Client: An aspartate sits in a loop of my target, between a leucine and a glycine, and I'm curious what a nanobody makes of it. The protein is DNA-directed RNA polymerase subunit Rpo7 from a Thermoproteota archaeon.

Target: MFRIVNARATIAIPTSSLRPKVDLDKLLLDLAREEYEDRYLDGVGYIIAVTSAKPPRFASIFPRSGNLYTEAEMEMLVWYPFLKEVIYAKVADVREFGVFLQIGPIEGLVHISQVLDDFVSYDKRGSRILAKKTKRILNKFDDVRARIISVSSGQSESFKLAFTMRQPFLGKLEWIKEDLEKITKKK

Starting nanobody: QVQLQESGGGLVQAGGSLRLSCAASGYTFSDNSFGWYRQAPGKEREFVAAISRDGLIVYADSVKGRFTISRDNAKNTVYLQMNSLKPEDTAVYYCAANSPSDHGWSYWGQGTQVTVSS

Predicted starting complex, target first:
């Protein structure tokens, strides 16, 4: 879920950055962007962009070990992954090990075992997934519905999303329409 | 296992204040993040505020400057101080907590009703 949020935290300002003509608002914004953008933080989500940063009107500034510390009020564009949430995405890339999905600026992976309840193979020439029994095909740029099944982050790796399309009413939108028609016509 | 219990909801006139509490049990409180969400009738559940374990505090634009989230690790309790309440703030307010293993909002309270009269 994408949202614009207001955030508050303490930001360290290196005293070496405080040159006589420095724009303090711009400096604070740059420091906040460096600390928070492209990071996943518990309780906040994935931080796409810091759009503003200012000290609060009654902020305290205190020096410590070559830094000044100030509170910063920030505006952020964030994305919060709710586990088990169903999202709409576009196939960004097709690989032997799985399929990358794009949700605006966010990317995640569907492992090959999670694409479809069928025997699937990777067609390198066509850069697509082929399902043997159903004869279904998944291409780059296809529109899909997927469920978030895991979210992870680590010091050496950026934010990671994993999805499944192997459940009822998930996968390529064409497949979902076909399945719905079969149910309604079988009655 | 983890239980979240909201309290402090009620009826208040516009411009008034309420303080919501969320008591957590079965949980290592200080290592985790908490959030407040609300749901008005006929609307989707909406983010209100969050506090990360690292001290980042986040607010929805609609409550900026009026609401304050805080936590008391000694009491295993999260608070939402709501000032300058508007009729648009009328909703069921839910407390949420992350799972240590999943990094998502895995635990939810039952909710507490807040009603703001004009």

Consultant: The complexes we'll discuss are computed models, and every binding outcome is a prediction drawn from them. Numbering runs sequentially along each chain, with no antibody scheme. Mutations are always in the binder, and each mutant is compared with the baseline, the best design so far.

Client: With Leu56Tyr and Ile57Tyr in CDR2, how does the mutant compare with the starting design?

Consultant: It's predicted to bind worse. Both aliphatic side chains become larger aromatic ones, but neither design has a reliable placement on the target, so contacts can't explain the decline.

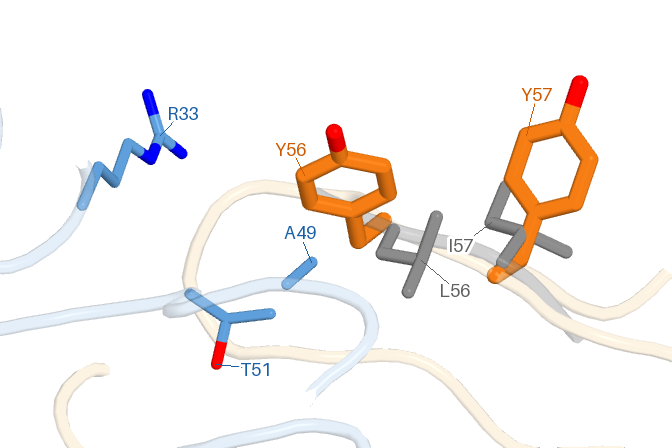
Leu56Tyr and Ile57Tyr near target Arg33, Ala49 and Thr51, with the old binder overlaid on the new pose, old side chains gray, new ones orange and target residues blue. In every panel, a dashed line is a polar contact in that particular model; the text follows the consensus of the predictions, so the two can differ.

Client: Would I regret ordering His103Glu in CDR3?

Consultant: Not really; predicted binding is about the same. The binder has no settled position with either histidine or the negatively charged glutamate. The starting design remains the baseline.

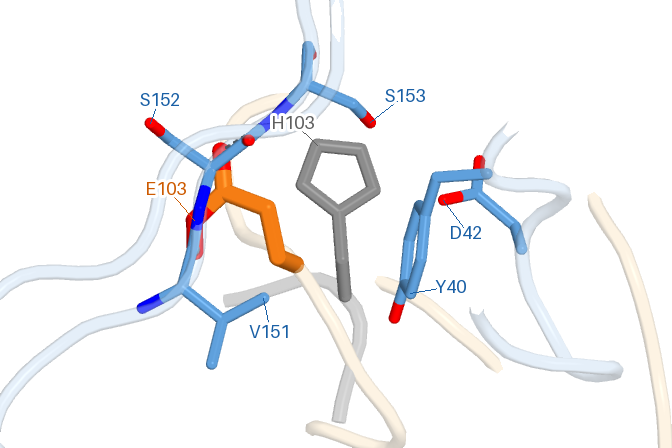
His103Glu beside target Tyr40, Asp42, Val151, Ser152 and Ser153.

Client: Do Val58Pro in CDR2 and Asp102Thr in CDR3 reduce affinity?

Consultant: No, predicted affinity seems steady. Proline restricts the backbone and threonine removes a charge, but there is still no dependable interface to interpret. Neither is kept.

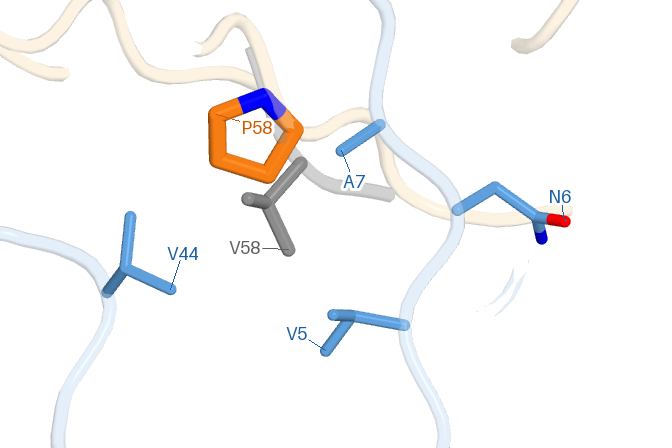
Val58Pro with target Val5, Asn6, Ala7 and Val44.

Client: How does Arg53Gln in CDR2, with Asn98Leu in CDR3, compare with the baseline?

Consultant: Modelled binding is worse, so both are dropped. A positive charge goes and a polar amide becomes hydrophobic, but with both placements uncertain, I can't trace the loss to a contact.

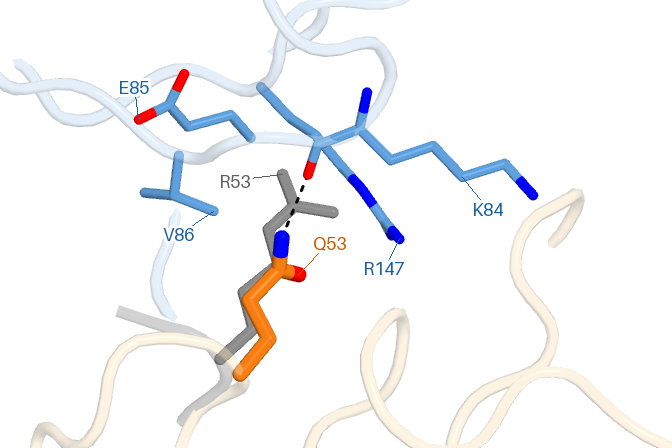
Arg53Gln near target Lys84, Glu85, Val86 and Arg147, with the old binder overlaid on the new pose.

Client: Are Leu56Ile and Ile57Glu in CDR2 mutations I'd regret?

Consultant: No, they improve predicted binding greatly, and this mutant becomes the baseline. The binder now takes a well-defined position. Its Ile56 rests against target Ala9, Tyr36 and Leu41, a hydrophobic patch suited to a branched hydrocarbon. Its Glu57 hydrogen-bonds to target Arg8, backbone to backbone.

Despite their opposite charges, no salt bridge appears between that pair. Plausibly CDR2 lies along the edge of a target strand, with isoleucine tucked in and glutamate better suited to exposure. The mutations arrive together, so neither gets sole credit.

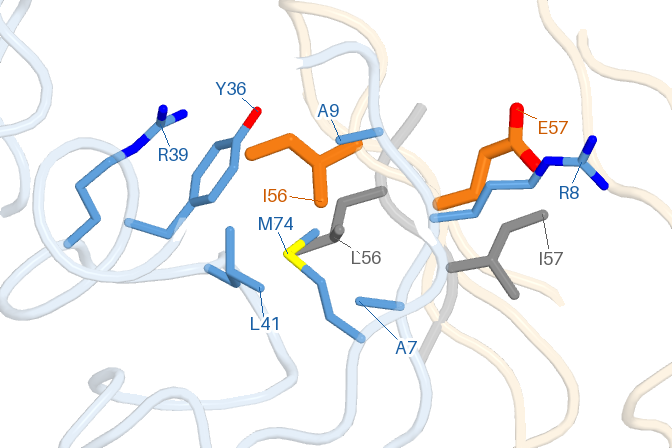
Leu56Ile and Ile57Glu among target Arg8, Ala9, Tyr36 and Leu41.

Client: Does Val58Leu in CDR2, with Asn98Arg in CDR3, lower affinity?

Consultant: Yes, predicted affinity falls sharply. In the baseline, binder Val58 nestles against target Val5 and Val44, while binder Asn98 touches and hydrogen-bonds to Asp42, the target's loop aspartate. The mutant loses its defined placement. Either longer side chain might crowd its site, even though leucine stays hydrophobic and arginine complements aspartate's charge.

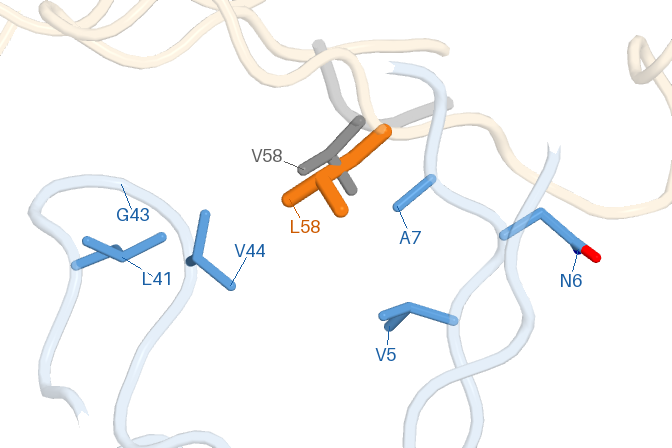
Val58Leu near target Val5, Ala7, Leu41 and Val44.

Client: Following Gly104Val and Trp105Tyr in CDR3, how does binding compare?

Consultant: It's predicted to be better, and both carry forward. Binder Gly104 only grazes target Tyr80, whereas valine reaches target Pro81, Leu83 and Val151. Binder Trp105 lies against target Asp42 and Gly43; tyrosine keeps the Gly43 contact and adds a backbone hydrogen bond to target Tyr80.

Elsewhere, binder Tyr37 gains a hydrogen bond to target Arg3, while binder Asp54 loses its salt bridge to target Arg39 and binder Asn98 lets go of target Asp42. The added hydrophobic contact may outweigh those losses, though neither mutation is tested alone.

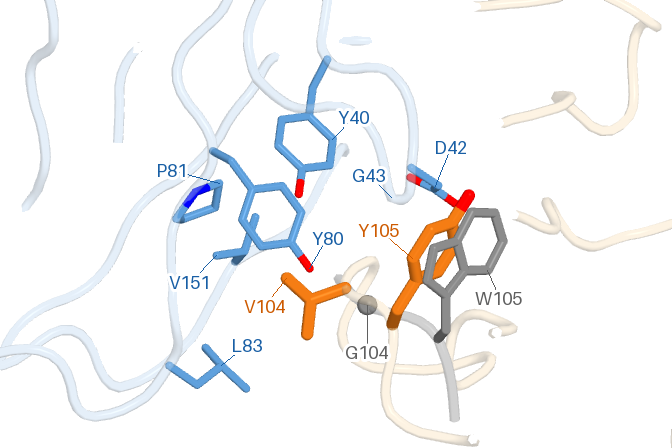
Gly104Val and Trp105Tyr with target Asp42, Gly43, Tyr80, Pro81, Leu83 and Val151.

Client: Would I regret ordering Tyr59Phe in CDR2 with Tyr105Gly in CDR3?

Consultant: Probably; computed binding gets worse. Both positions keep their backbone hydrogen bonds, 59 to target Asn6 and 105 to target Tyr80. But glycine gives up the contact with target Gly43, and binder His103 leaves target Ser152. New hydrogen bonds from binder Ser33 to target Asp42 and binder Asn98 to target Tyr80 apparently don't compensate.

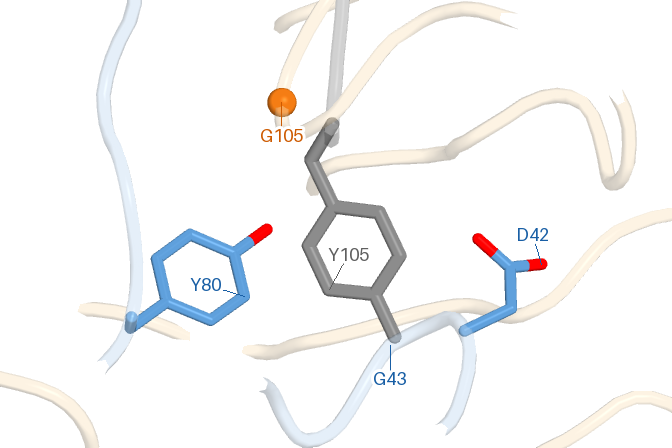
Tyr105Gly beside target Asp42, Gly43 and Tyr80.

Client: Do Ser33Asn in CDR1 and Tyr105Gln in CDR3 reduce affinity?

Consultant: Yes, expected affinity drops a long way. Binder Ser33 hydrogen-bonds to the backbone of target Asp42; asparagine touches Asp42 and neighbouring Gly43 but lacks that bond. Binder Gln105 keeps the backbone bond to target Tyr80 and leans on that residue instead of Gly43. Binder Ile56 also loses contact with target Tyr36, and binder His103 no longer rests against Asp42. Either mutation could be responsible.

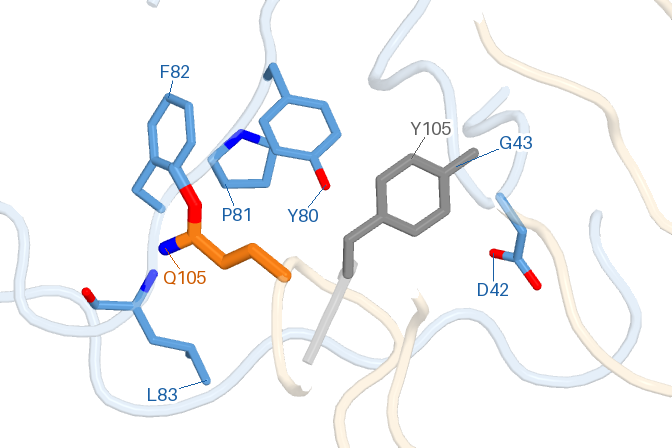
Tyr105Gln near target Asp42, Gly43, Tyr80 and Pro81.

Client: How does Tyr59Phe alone compare with the baseline?

Consultant: It's predicted to bind comparably, and tyrosine stays. The bond to target Asn6 uses the backbone, so it survives removal of the hydroxyl, and binder His103 picks up contact with target Ser153. This points to Tyr105Gly as the likelier cause of the decline when the two are paired.

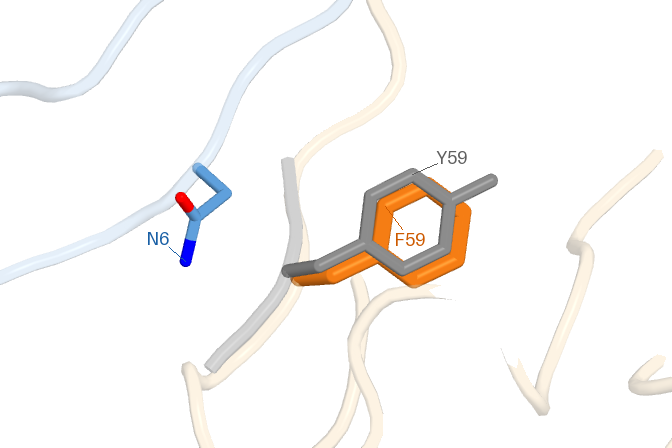
Tyr59Phe beside target Asn6.

Client: Is Ile56Arg in CDR2, with Ser101Asn in CDR3, an order I'd regret?

Consultant: Probably; predicted binding gets far worse. Baseline Ile56 sits against target Ala9 and Tyr36, while binder Ser101 has no consistent partner. The mutant can't be placed reliably. I suspect the cost of putting a charge into a hydrophobic patch, although asparagine could also disturb CDR3.

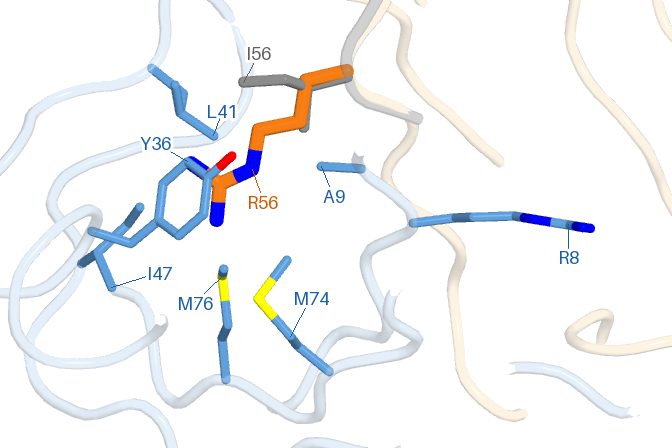
Ile56Arg, overlaid on the earlier design's pose, among target Ala9, Tyr36, Leu41, Met74 and Met76.

Client: Does Ser33Met in CDR1, with Tyr59Arg in CDR2, weaken affinity?

Consultant: Yes, modelled affinity decreases. Binder Arg59 retains the backbone bond to target Asn6, and binder Val58 gains contact with target Ala7. Methionine still touches target Asp42 but loses serine's hydrogen bond to its backbone. Both replacements of binder Ser33 lose that bond, which suggests it matters, though each comes with another mutation.

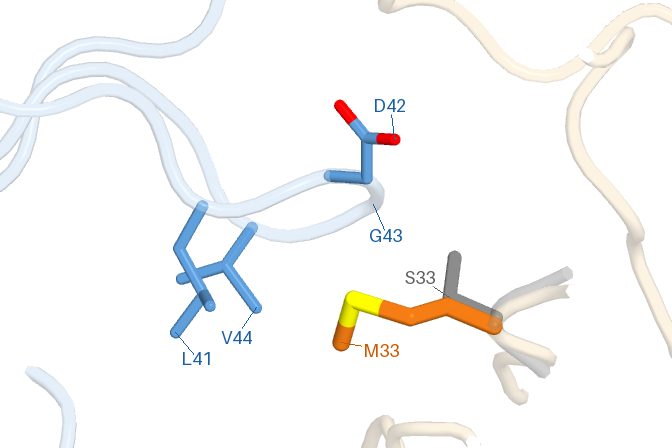
Ser33Met beside target Leu41, Asp42, Gly43 and Val44.

Client: After His103Ile and Val104Ile in CDR3, how does the binder compare?

Consultant: Predicted binding is comparable, so the baseline stands. Binder His103 contacts target Tyr40, Asp42, Val151 and Ser152. Isoleucine keeps those and adds target Ser153, Phe159 and a backbone bond with Gly43, but loses histidine's hydrogen bond to Asp42. Binder Ile104 trades target Pro81 for Tyr80. The gains and losses may cancel.

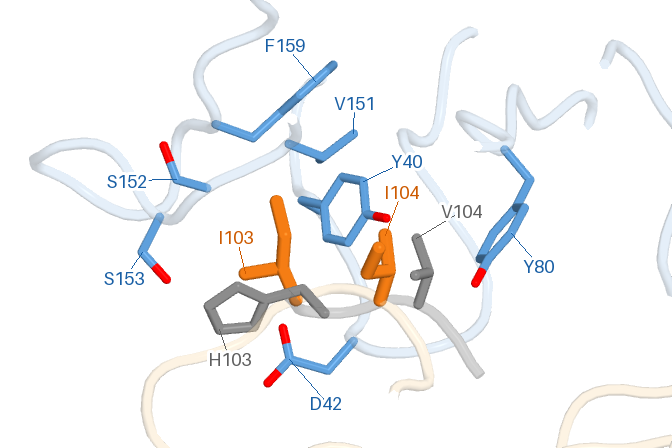
His103Ile and Val104Ile with target Tyr40, Asp42, Tyr80, Val151 and Phe159.

Client: Would I regret Ile56Phe in CDR2?

Consultant: Not really; expected binding is essentially unchanged, and isoleucine stays. The ring keeps target Ala9 and Tyr36 and extends to Ala7, Leu41, Val44, Met74 and Met76. Binder Tyr37 and His103 also gain packing against target Arg3 and Ser153, respectively. However, binder Glu57 loses its backbone bond with target Arg8. The patch seems to accept a ring, perhaps at the expense of strand pairing.

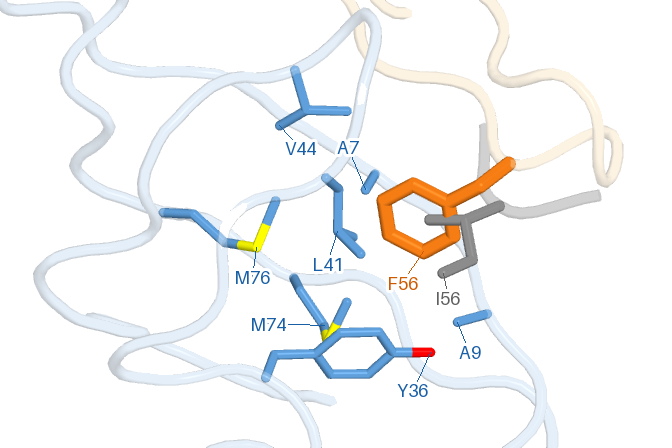
Ile56Phe among target Ala7, Ala9, Tyr36, Leu41, Val44, Met74 and Met76.

Client: Does His103Gly in CDR3 reduce affinity?

Consultant: No, predicted affinity increases, making this the baseline. Histidine's packing and its hydrogen bond to target Asp42 disappear. Glycine keeps the backbone bond to target Tyr40 and adds backbone-to-backbone bonds with target Gly43 and Val151. Its small size and flexibility may let the loop approach more closely than histidine, glutamate or isoleucine allows.

Elsewhere, binder Phe47 meets target Val44, binder Asp54 regains its salt bridge with target Arg39, and binder Asn98 again hydrogen-bonds to target Asp42. The bonds from binder Tyr37 to target Arg3 and binder Tyr105 to target Tyr80 are lost.

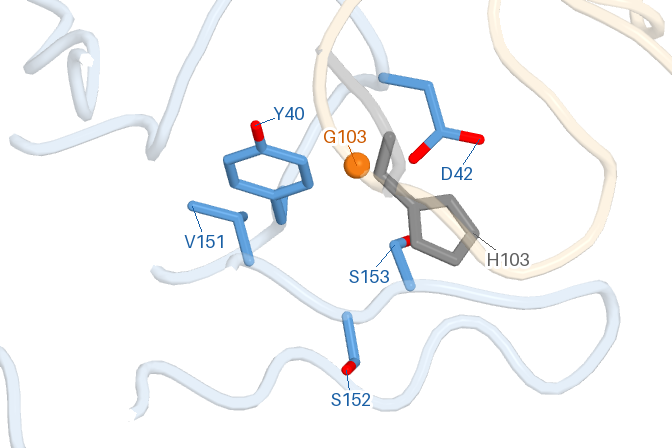
His103Gly beside target Tyr40, Asp42, Val151, Ser152 and Ser153.

Client: Following Val58Arg in CDR2, how does binding compare?

Consultant: It's predicted to be far worse. Valine fits against target Val5 and Val44, whereas the arginine mutant has no dependable placement. A long, charged side chain probably suits this compact hydrophobic spot poorly. Proline's apparent harmlessness here says little, since that comparison has no defined interface to disrupt.

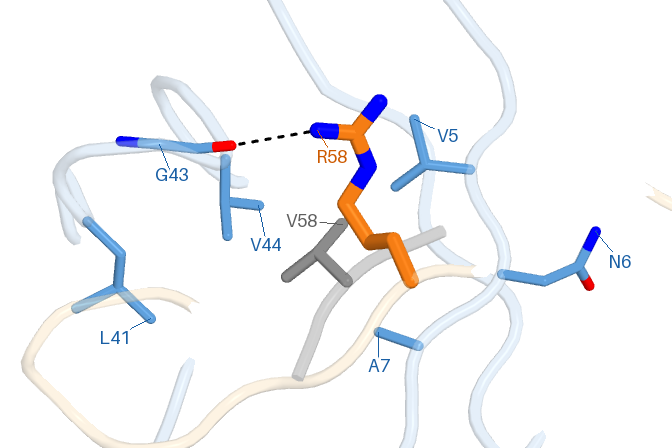
Val58Arg near target Val5, Ala7, Leu41 and Val44.

Client: Which design comes out best overall?

Consultant: The one carrying Leu56Ile, Ile57Glu, His103Gly, Gly104Val and Trp105Tyr. It has a confidently modelled interface and is predicted to bind far better than the start.

Final nanobody: QVQLQESGGGLVQAGGSLRLSCAASGYTFSDNSFGWYRQAPGKEREFVAAISRDGIEVYADSVKGRFTISRDNAKNTVYLQMNSLKPEDTAVYYCAANSPSDGVYSYWGQGTQVTVSS

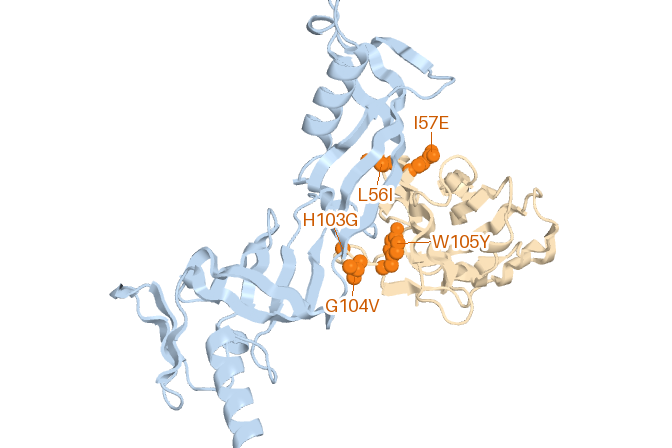
The whole final complex, with the target pale blue, the binder pale orange and side chains that differ from the start as orange spheres.

Client: So what does this target want from a binder?

Consultant: The predictions favor backbone pairing supported by well-fitted hydrophobic side chains. In CDR2, binder Glu57 and Tyr59 pair with the backbone of target Arg8 and Asn6. Alongside them, binder position 56 suits isoleucine or phenylalanine against target Ala9, Tyr36 and Leu41, and position 58 suits valine against target Val5 and Val44.

Around target Asp42, they favor small polar partners, binder Ser33 and Asn98, though that evidence comes from paired mutations. CDR3 does best with glycine at 103 for backbone bonding, valine or isoleucine at 104 against target Leu83 and Val151, and tyrosine at 105 over target Gly43.

The predictions argue against arginine at binder position 58 and probably 56, and more tentatively against enlarging Ser33 or removing the ring at 105. Extra contact alone brings no predicted gain, so be wary of bulk that costs a hydrogen bond.